Substitutions in a nanobody directed against a cyclophilin-like protein

The target is a cyclophilin-like domain-containing protein from Actinomycetes.

Target sequence: MNIRLTLNGHHVAATLNDSPTARDFAAQLPLTLSLRDFNQAEKIADLPRKLSTSGAPEGADQEVGDLAYYAPWNQLATYYRDAPYAVGLVPLGHMADGGAEQLATADEITIEAAP

Starting nanobody (VHH), numbered sequentially along the chain: EVQLVESGGGLVQPGGSLTLSCAASGFTASENPMAWYRQAPGKKRELVAGITSEGATRYMDSVKGRFTISRDNAKNSVYLQMNSLRAEDTAVYYCATRRITYDIPTYTVTVEMLWGQGTLVTVSS

All structures and outcomes described here are computed predictions, not experimental measurements.

The first mutant carries A56->I/E112->R, and its predicted binding improves on the start. In CDR2, A56 only grazes target W73, whereas I56 makes a backbone hydrogen bond with it. In CDR3, E112 brushes target S34, whereas R112 forms a salt bridge with target E108. A positive side chain plausibly suits this acidic neighbor, but either substitution could account for the gain. Both are carried forward, and this mutant becomes the incumbent, the best design so far.

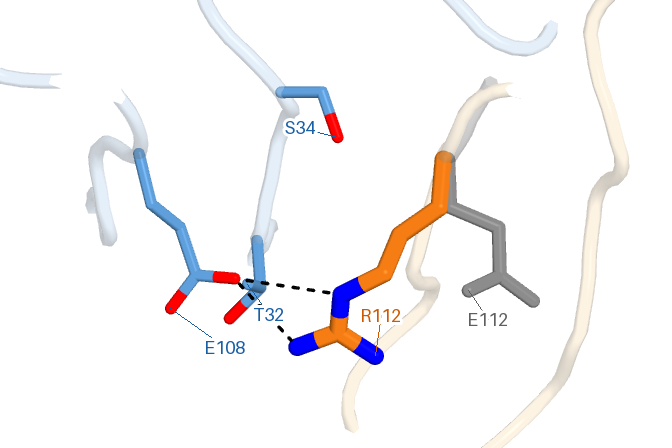
Binder E112->R near target T32, S34 and E108, with the old side chain in gray, the new one in orange and target residues in blue. These views use one predicted model apiece and draw its polar contacts as dashes; the description keeps to bonds found in a majority of the models.

I56->S/V109->G in the binder is expected to lower affinity sharply. S56 lacks the backbone hydrogen bond with target W73. In CDR3, G109 retains the main-chain pairing with target P30 and T32 but loses the valine's packing against L31 and P48. Lost nonpolar contact and a more flexible strand are plausible causes, although the effects of the two substitutions cannot be separated.

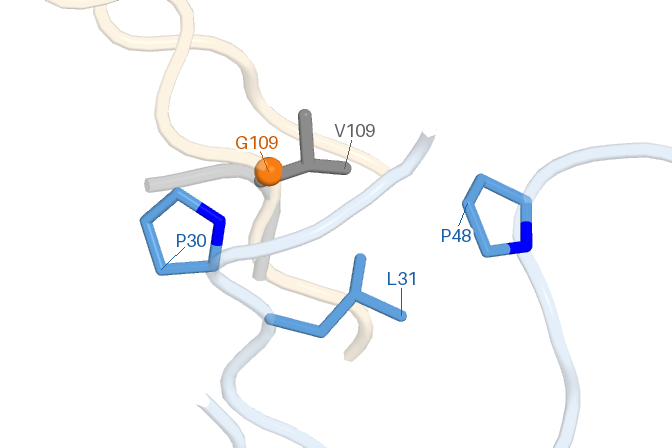
Binder V109->G beside target P30, L31 and P48.

I100->E is predicted to make a far poorer binder than the incumbent. I100, in CDR3, rests against target P48, and the mutant cannot be placed reliably on the target. The likely difficulty is that a carboxylate gives up favorable hydration when it approaches a nonpolar proline ring and receives little in return.

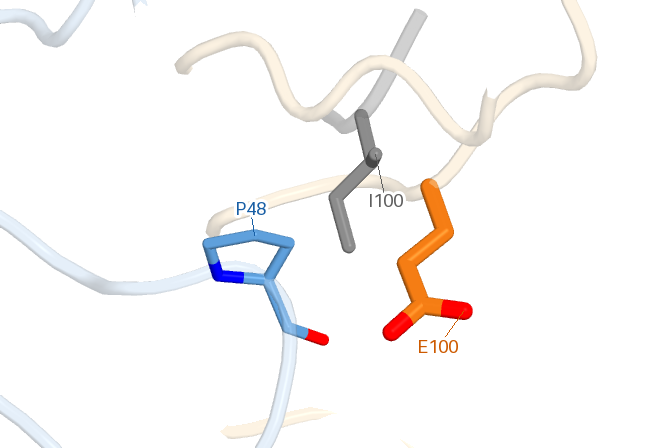
Binder I100->E near target P48, overlaid on the incumbent's pose.

For R58->A/V111->Y, modelled binding shows a large loss relative to the incumbent. In CDR2, R58 lies against target F38, Y70 and W73, with a hydrogen bond to Q75 and a salt bridge to E42. In CDR3, V111 pairs with the backbone of target T32 and S34 and fits against L33, D46 and P48. The mutant has no dependable bound arrangement. Alanine cannot reach the arginine's partners and tyrosine may be too bulky for the valine's site, so either could be responsible.

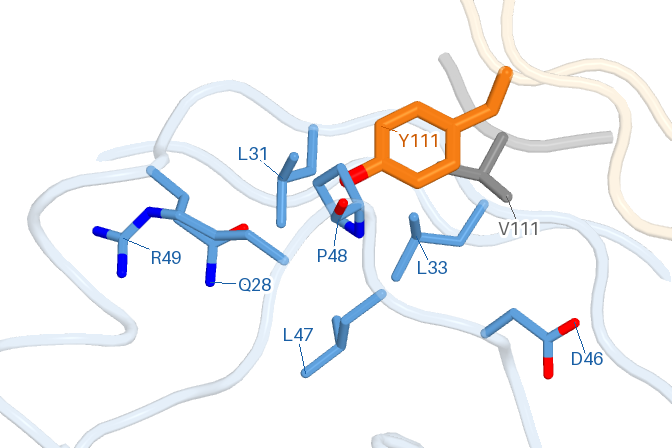
Binder V111->Y overlaid on the incumbent's pose, among target residues including L31, L33, D46 and P48.

T52->E/M113->G is computed to be strongly affinity-reducing. In the incumbent, T52 of CDR2 contacts target W73, and M113 of CDR3 lies along target R36. The mutant's position on the target is uncertain, so its contacts are unknown. Placing a charge beside the indole and stripping away the methionine side chain could both be costly.

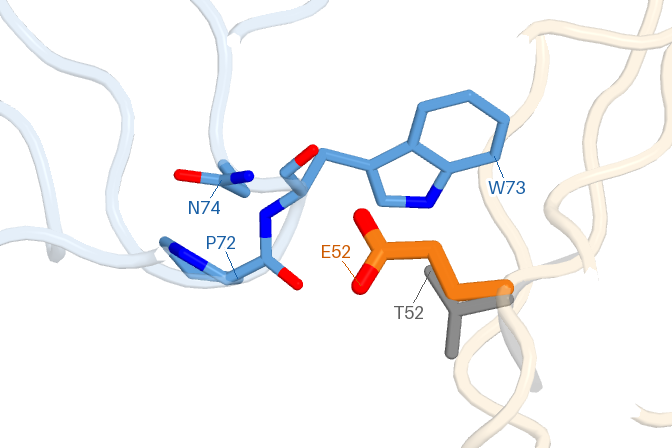
Binder T52->E overlaid on the incumbent's pose, near target P72, W73 and N74.

With T110->I, predicted binding improves. Both the old and the new CDR3 side chain pack against target T32, and binder M60 gains contact with target F38 elsewhere. Isoleucine keeps the beta branching that favors an extended strand and adds nonpolar surface, which may suit a position between the backbone-paired V109 and V111 of the binder. The substitution joins the incumbent.

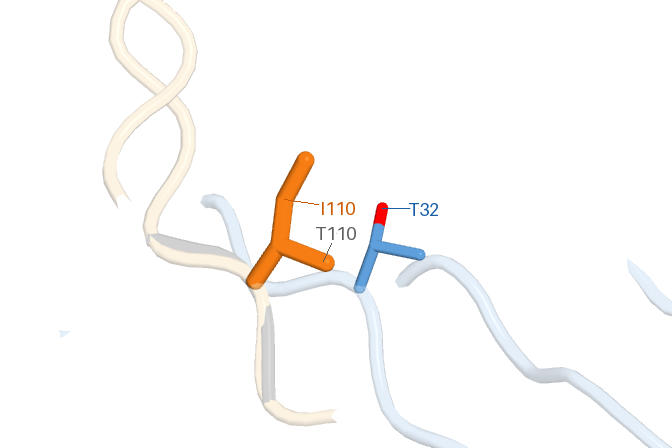
Binder T110->I beside target T32.

T52->W in the binder is expected to reduce affinity greatly. The threonine contacts target W73, while the tryptophan reaches both W73 and N74, and binder R58 gains a salt bridge with target E42. These added contacts do not explain the loss. One possibility is that this site favors a small, uncharged side chain and accommodates an indole only with strain.

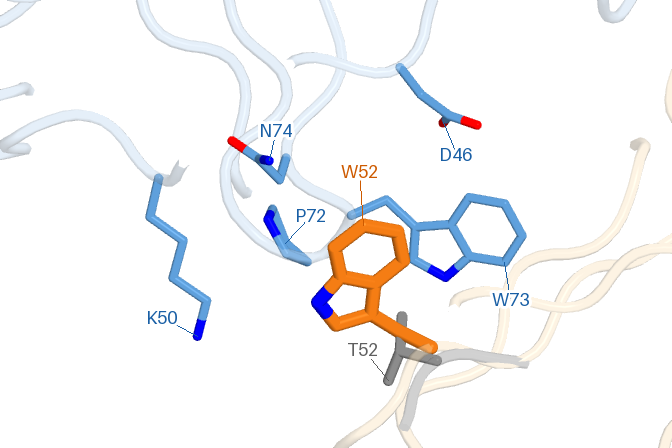
Binder T52->W with target D46, K50, P72, W73 and N74.

R98->Y likely gives a better binder than the incumbent, according to the prediction. R98, in CDR3, lies against target D46 and hydrogen-bonds to the backbone of target L47, whereas Y98 keeps only the D46 contact. Elsewhere, binder framework residue K44 gains a salt bridge with target D37, and binder M113 gains a backbone hydrogen bond with target S34. The flat ring may fit this surface better and let other residues settle, even though a positive charge is removed from beside an aspartate. Y98 is carried forward.

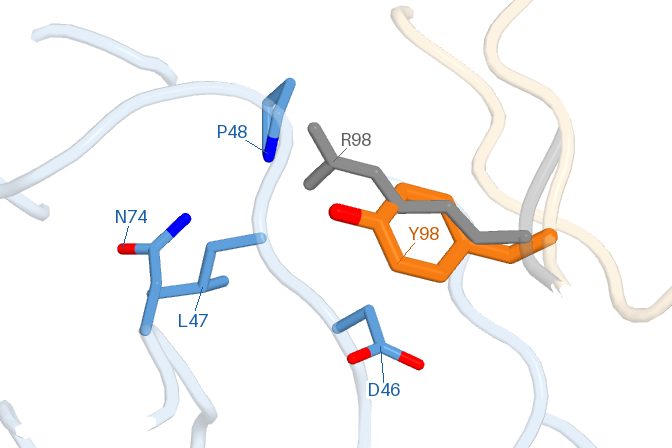
Binder R98->Y with target D46, L47, P48 and N74.

Modelled binding of the Y59->V/M113->L mutant falls far below that of the incumbent. Position 59, in CDR2, only skims target F38 with either side chain. L113 preserves the backbone hydrogen bond with target S34 and the packing against R36, and adds packing against S34. The contacts offer no clear cause. Branched leucine may fit less well than methionine, or Y59 may support the nanobody's own structure.

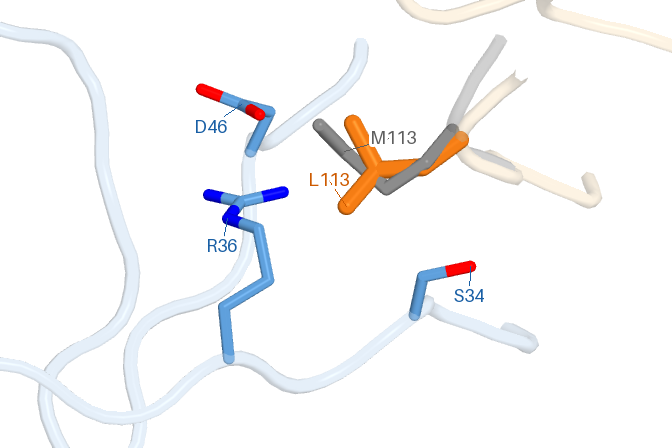
Binder M113->L beside target S34, R36 and D46.

V109->I is predicted to be affinity-neutral. Like valine, isoleucine pairs with the main chain of target P30 and T32 and sits against L31 and P48. The site appears to have room for a slightly larger beta-branched side chain without rewarding it. The incumbent retains V109.

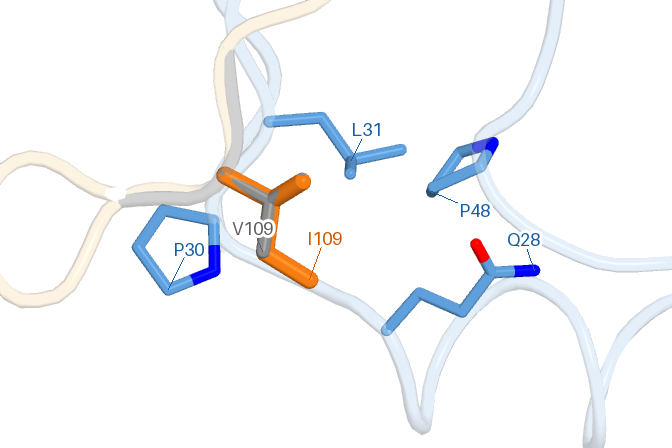
Binder V109->I with target Q28, P30, L31 and P48.

With M113->Y, predicted binding worsens greatly. The tyrosine packs against target S34 and R36 and hydrogen-bonds to D46. Position 113 loses its backbone hydrogen bond with target S34, while binder V111 gains one, and binder framework residue Y37 loses its hydrogen bond to target R36. A rigid ring may disturb the arrangement around that arginine in a way that flexible methionine does not.

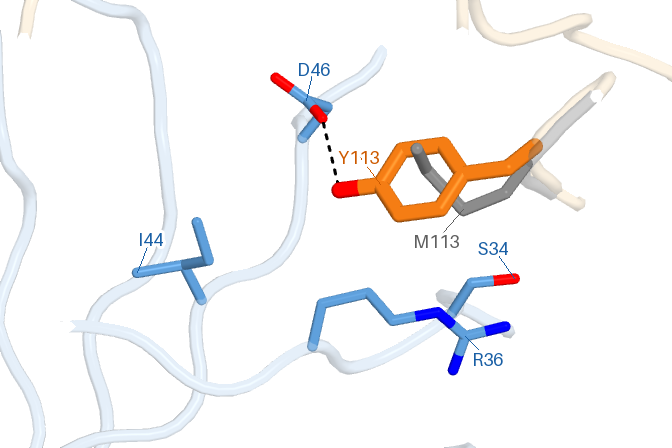
Binder M113->Y with target S34, R36, I44 and D46.

R58->M/V109->M in the binder is expected to weaken affinity severely, and no reliable complex emerges. Methionine at 58 could offer nonpolar surface to target F38, Y70 and W73, but it cannot donate the arginine's hydrogen bond to target Q75. At 109, a longer, unbranched chain replaces the compact valine that lies against target L31 and P48. The share of the loss due to each is unresolved.

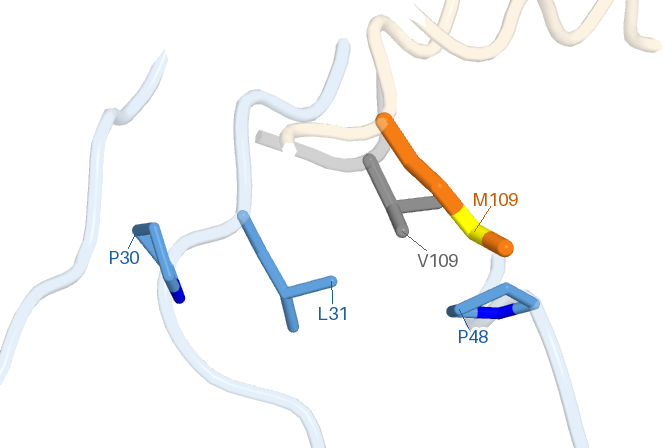
Binder V109->M overlaid on the incumbent's pose, near target P30, L31 and P48.

Y98->N is predicted to give a poorer binder than the incumbent. The asparagine still touches target D46 and adds a hydrogen bond to it, but binder M113 loses its backbone hydrogen bond with target S34. Arginine and asparagine both make hydrogen bonds from position 98 and both trail tyrosine, which suggests that the ring's shape matters more here than polar bonding.

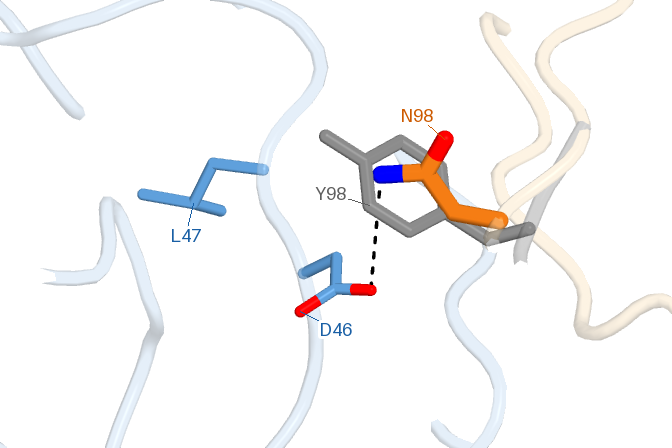
Binder Y98->N beside target D46 and L47.

For M113->W, the computed result is a large loss of binding relative to the incumbent. The indole spreads over target S34, R36 and D46, but the backbone hydrogen bond with S34 disappears. Binder K44 also loses its packing against target D37, while binder R58 gains a salt bridge with target E42. As with tyrosine, a broader side chain touches more of the target yet seems to fit less well than slender methionine.

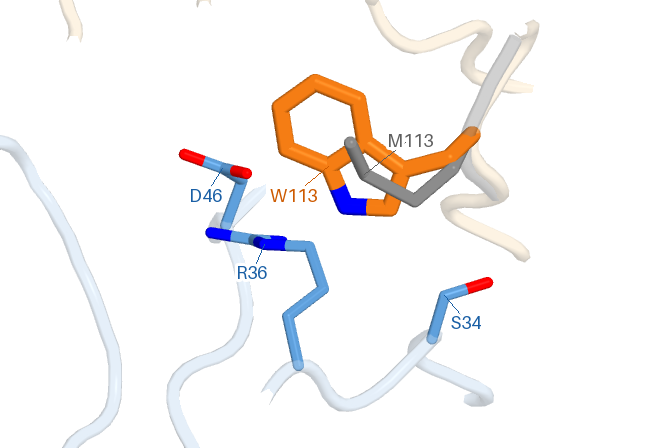
Binder M113->W beside target S34, R36 and D46.

Y107->G is computed to be affinity-neutral. This CDR3 position has only glancing contact with target P30 before and after, so the ring apparently contributes little to the interface. The salt bridge between binder K44 and target D37 is lost without evident cost. The incumbent is unchanged.

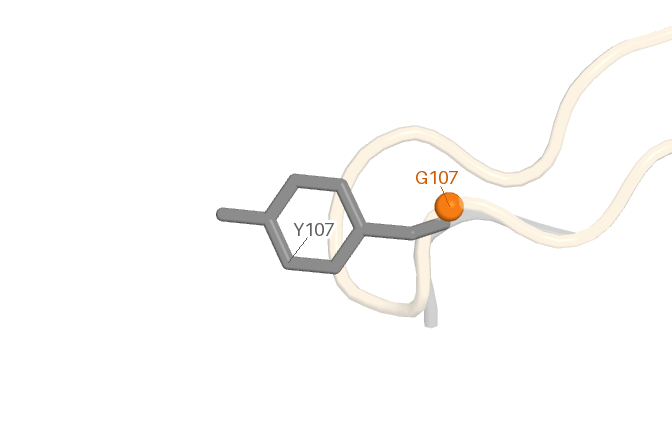
Binder Y107->G, with no target residue near enough to be drawn.

With I56->F/V111->L, predicted binding is much worse. In the incumbent, I56 now only brushes target P72 and W73, and F56 does the same. L111 keeps the valine's backbone pairing and its packing against target L33, D46 and P48, and adds contact with L47 and a backbone hydrogen bond with S34. The contacts alone do not account for the loss. Leucine's different branching could strain the strand pairing, but this mutant does not isolate it.

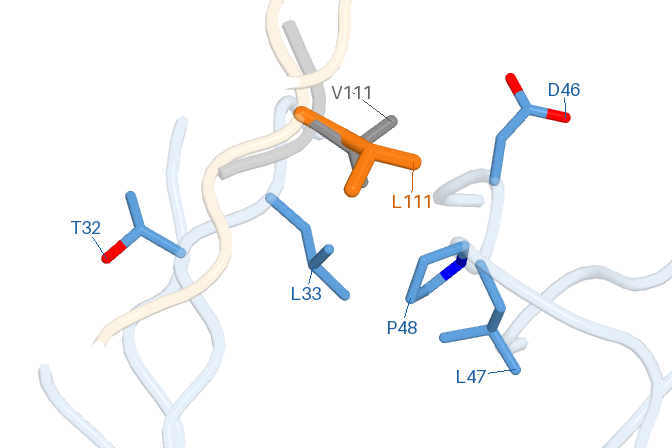
Binder V111->L with target T32, L33, D46, L47 and P48.

I56->F/T57->L in the binder is expected to leave affinity about the same. Both CDR2 positions stay at the fringe of the interface, 56 near target P72 and W73 and 57 near W73. Tolerance of F56 here points toward V111->L as the cause of the preceding loss, unless L57 compensates for the phenylalanine. Neither substitution is adopted.

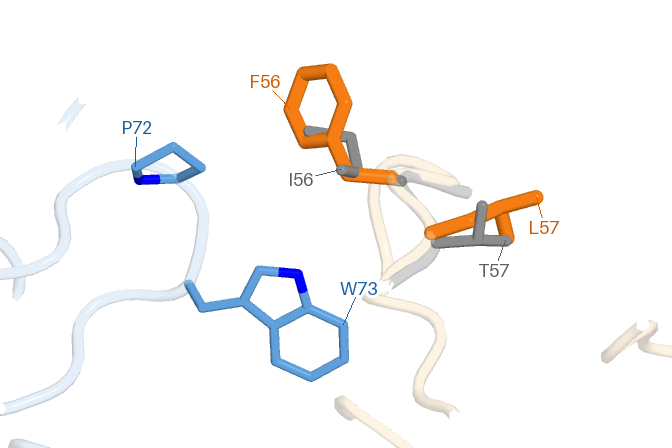
Binder I56->F/T57->L near target P72 and W73.

R58->K is predicted to yield a far poorer binder than the incumbent. The arginine lies against target F38, Y70 and W73 and hydrogen-bonds to Q75, whereas the lysine mutant has no well-defined placement. Positive charge alone thus appears insufficient. The flat guanidinium group probably matters because it can lie against aromatic rings while donating hydrogen bonds from its edge, a reading consistent with the alanine- and methionine-containing mutants.

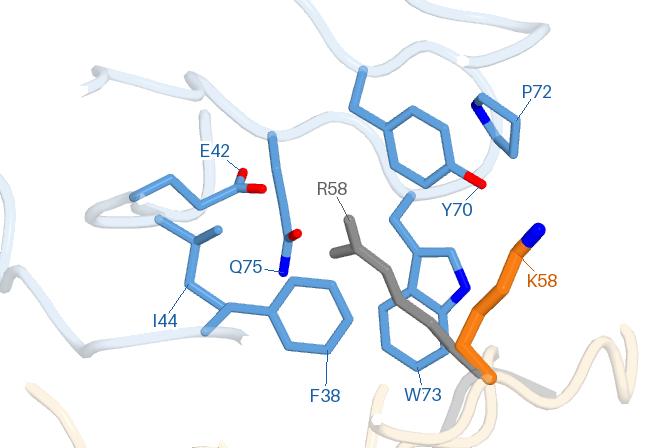
Binder R58->K overlaid on the incumbent's pose, among target residues including F38, E42, Y70, W73 and Q75.

For E31->D, modelled binding is on par with the incumbent. Neither side chain at this CDR1 position makes persistent contact with the target, so shortening it while keeping the charge presumably changes little. The incumbent keeps E31.

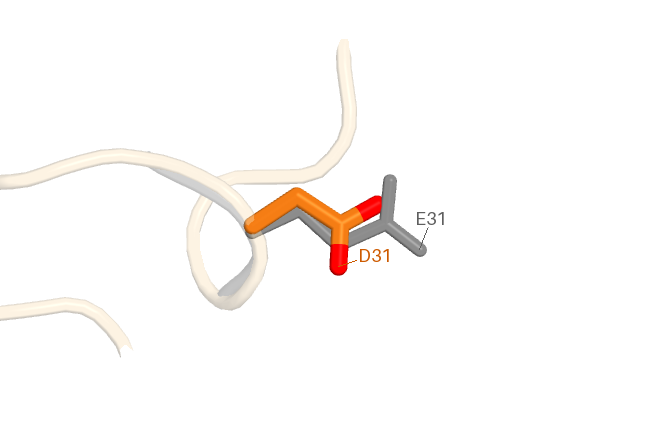
Binder E31->D, with no target residue close enough to be shown.

The best design overall carries A56->I/R98->Y/T110->I/E112->R. It is predicted to bind far better than the start, and its interface is modelled with confidence.

Final sequence: EVQLVESGGGLVQPGGSLTLSCAASGFTASENPMAWYRQAPGKKRELVAGITSEGITRYMDSVKGRFTISRDNAKNSVYLQMNSLRAEDTAVYYCATYRITYDIPTYTVIVRMLWGQGTLVTVSS

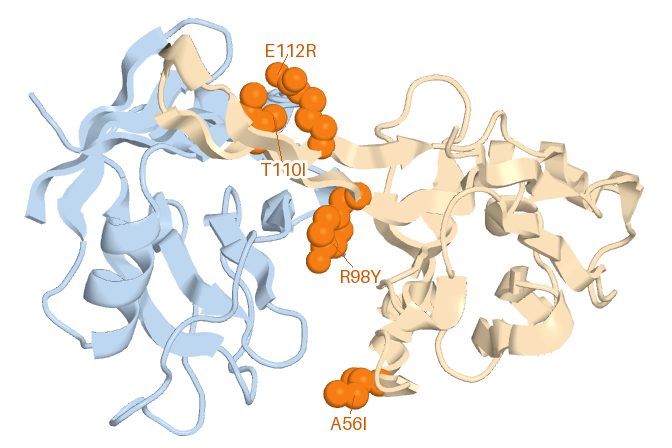
The whole final complex, with the target in pale blue, the binder in pale orange and the side chains that differ from the start as orange spheres.

The predictions favor a binder whose CDR3 runs as a strand along target P30 to S34, held by backbone hydrogen bonds from positions 109, 111 and 113. The preferred side chains are valine or isoleucine at 109, isoleucine at 110 and valine at 111, followed by a slender methionine at 113 against target R36. Arginine at 112 complements target E108, although its benefit is seen only together with I56. Tyrosine at 98 suits the surface at target D46, and nonpolar I100 suits target P48.

Outside CDR3, the predictions favor arginine specifically at 58, facing target F38, Y70, W73 and Q75, and a small, neutral threonine at 52 beside W73. The nanobody framework also takes part, though it is not varied here: Y37 and W115 meet target R36, K44, E46 and L47 engage target D37, and D61 meets target N39. Peripheral binder positions 31, 56, 57 and 107 show some tolerance of change.

The substitutions to avoid, on these predictions, are lysine at 58, glutamate at 100, tryptophan at 52, asparagine at 98 and large aromatics at 113. Paired substitutions also cast doubt on glycine or methionine at 109 and on larger residues at 111. Several mutants add contacts and still fare worse, so the modelled target appears to reward side chains that match its shape and preserve the strand pairing over those that simply cover more of it.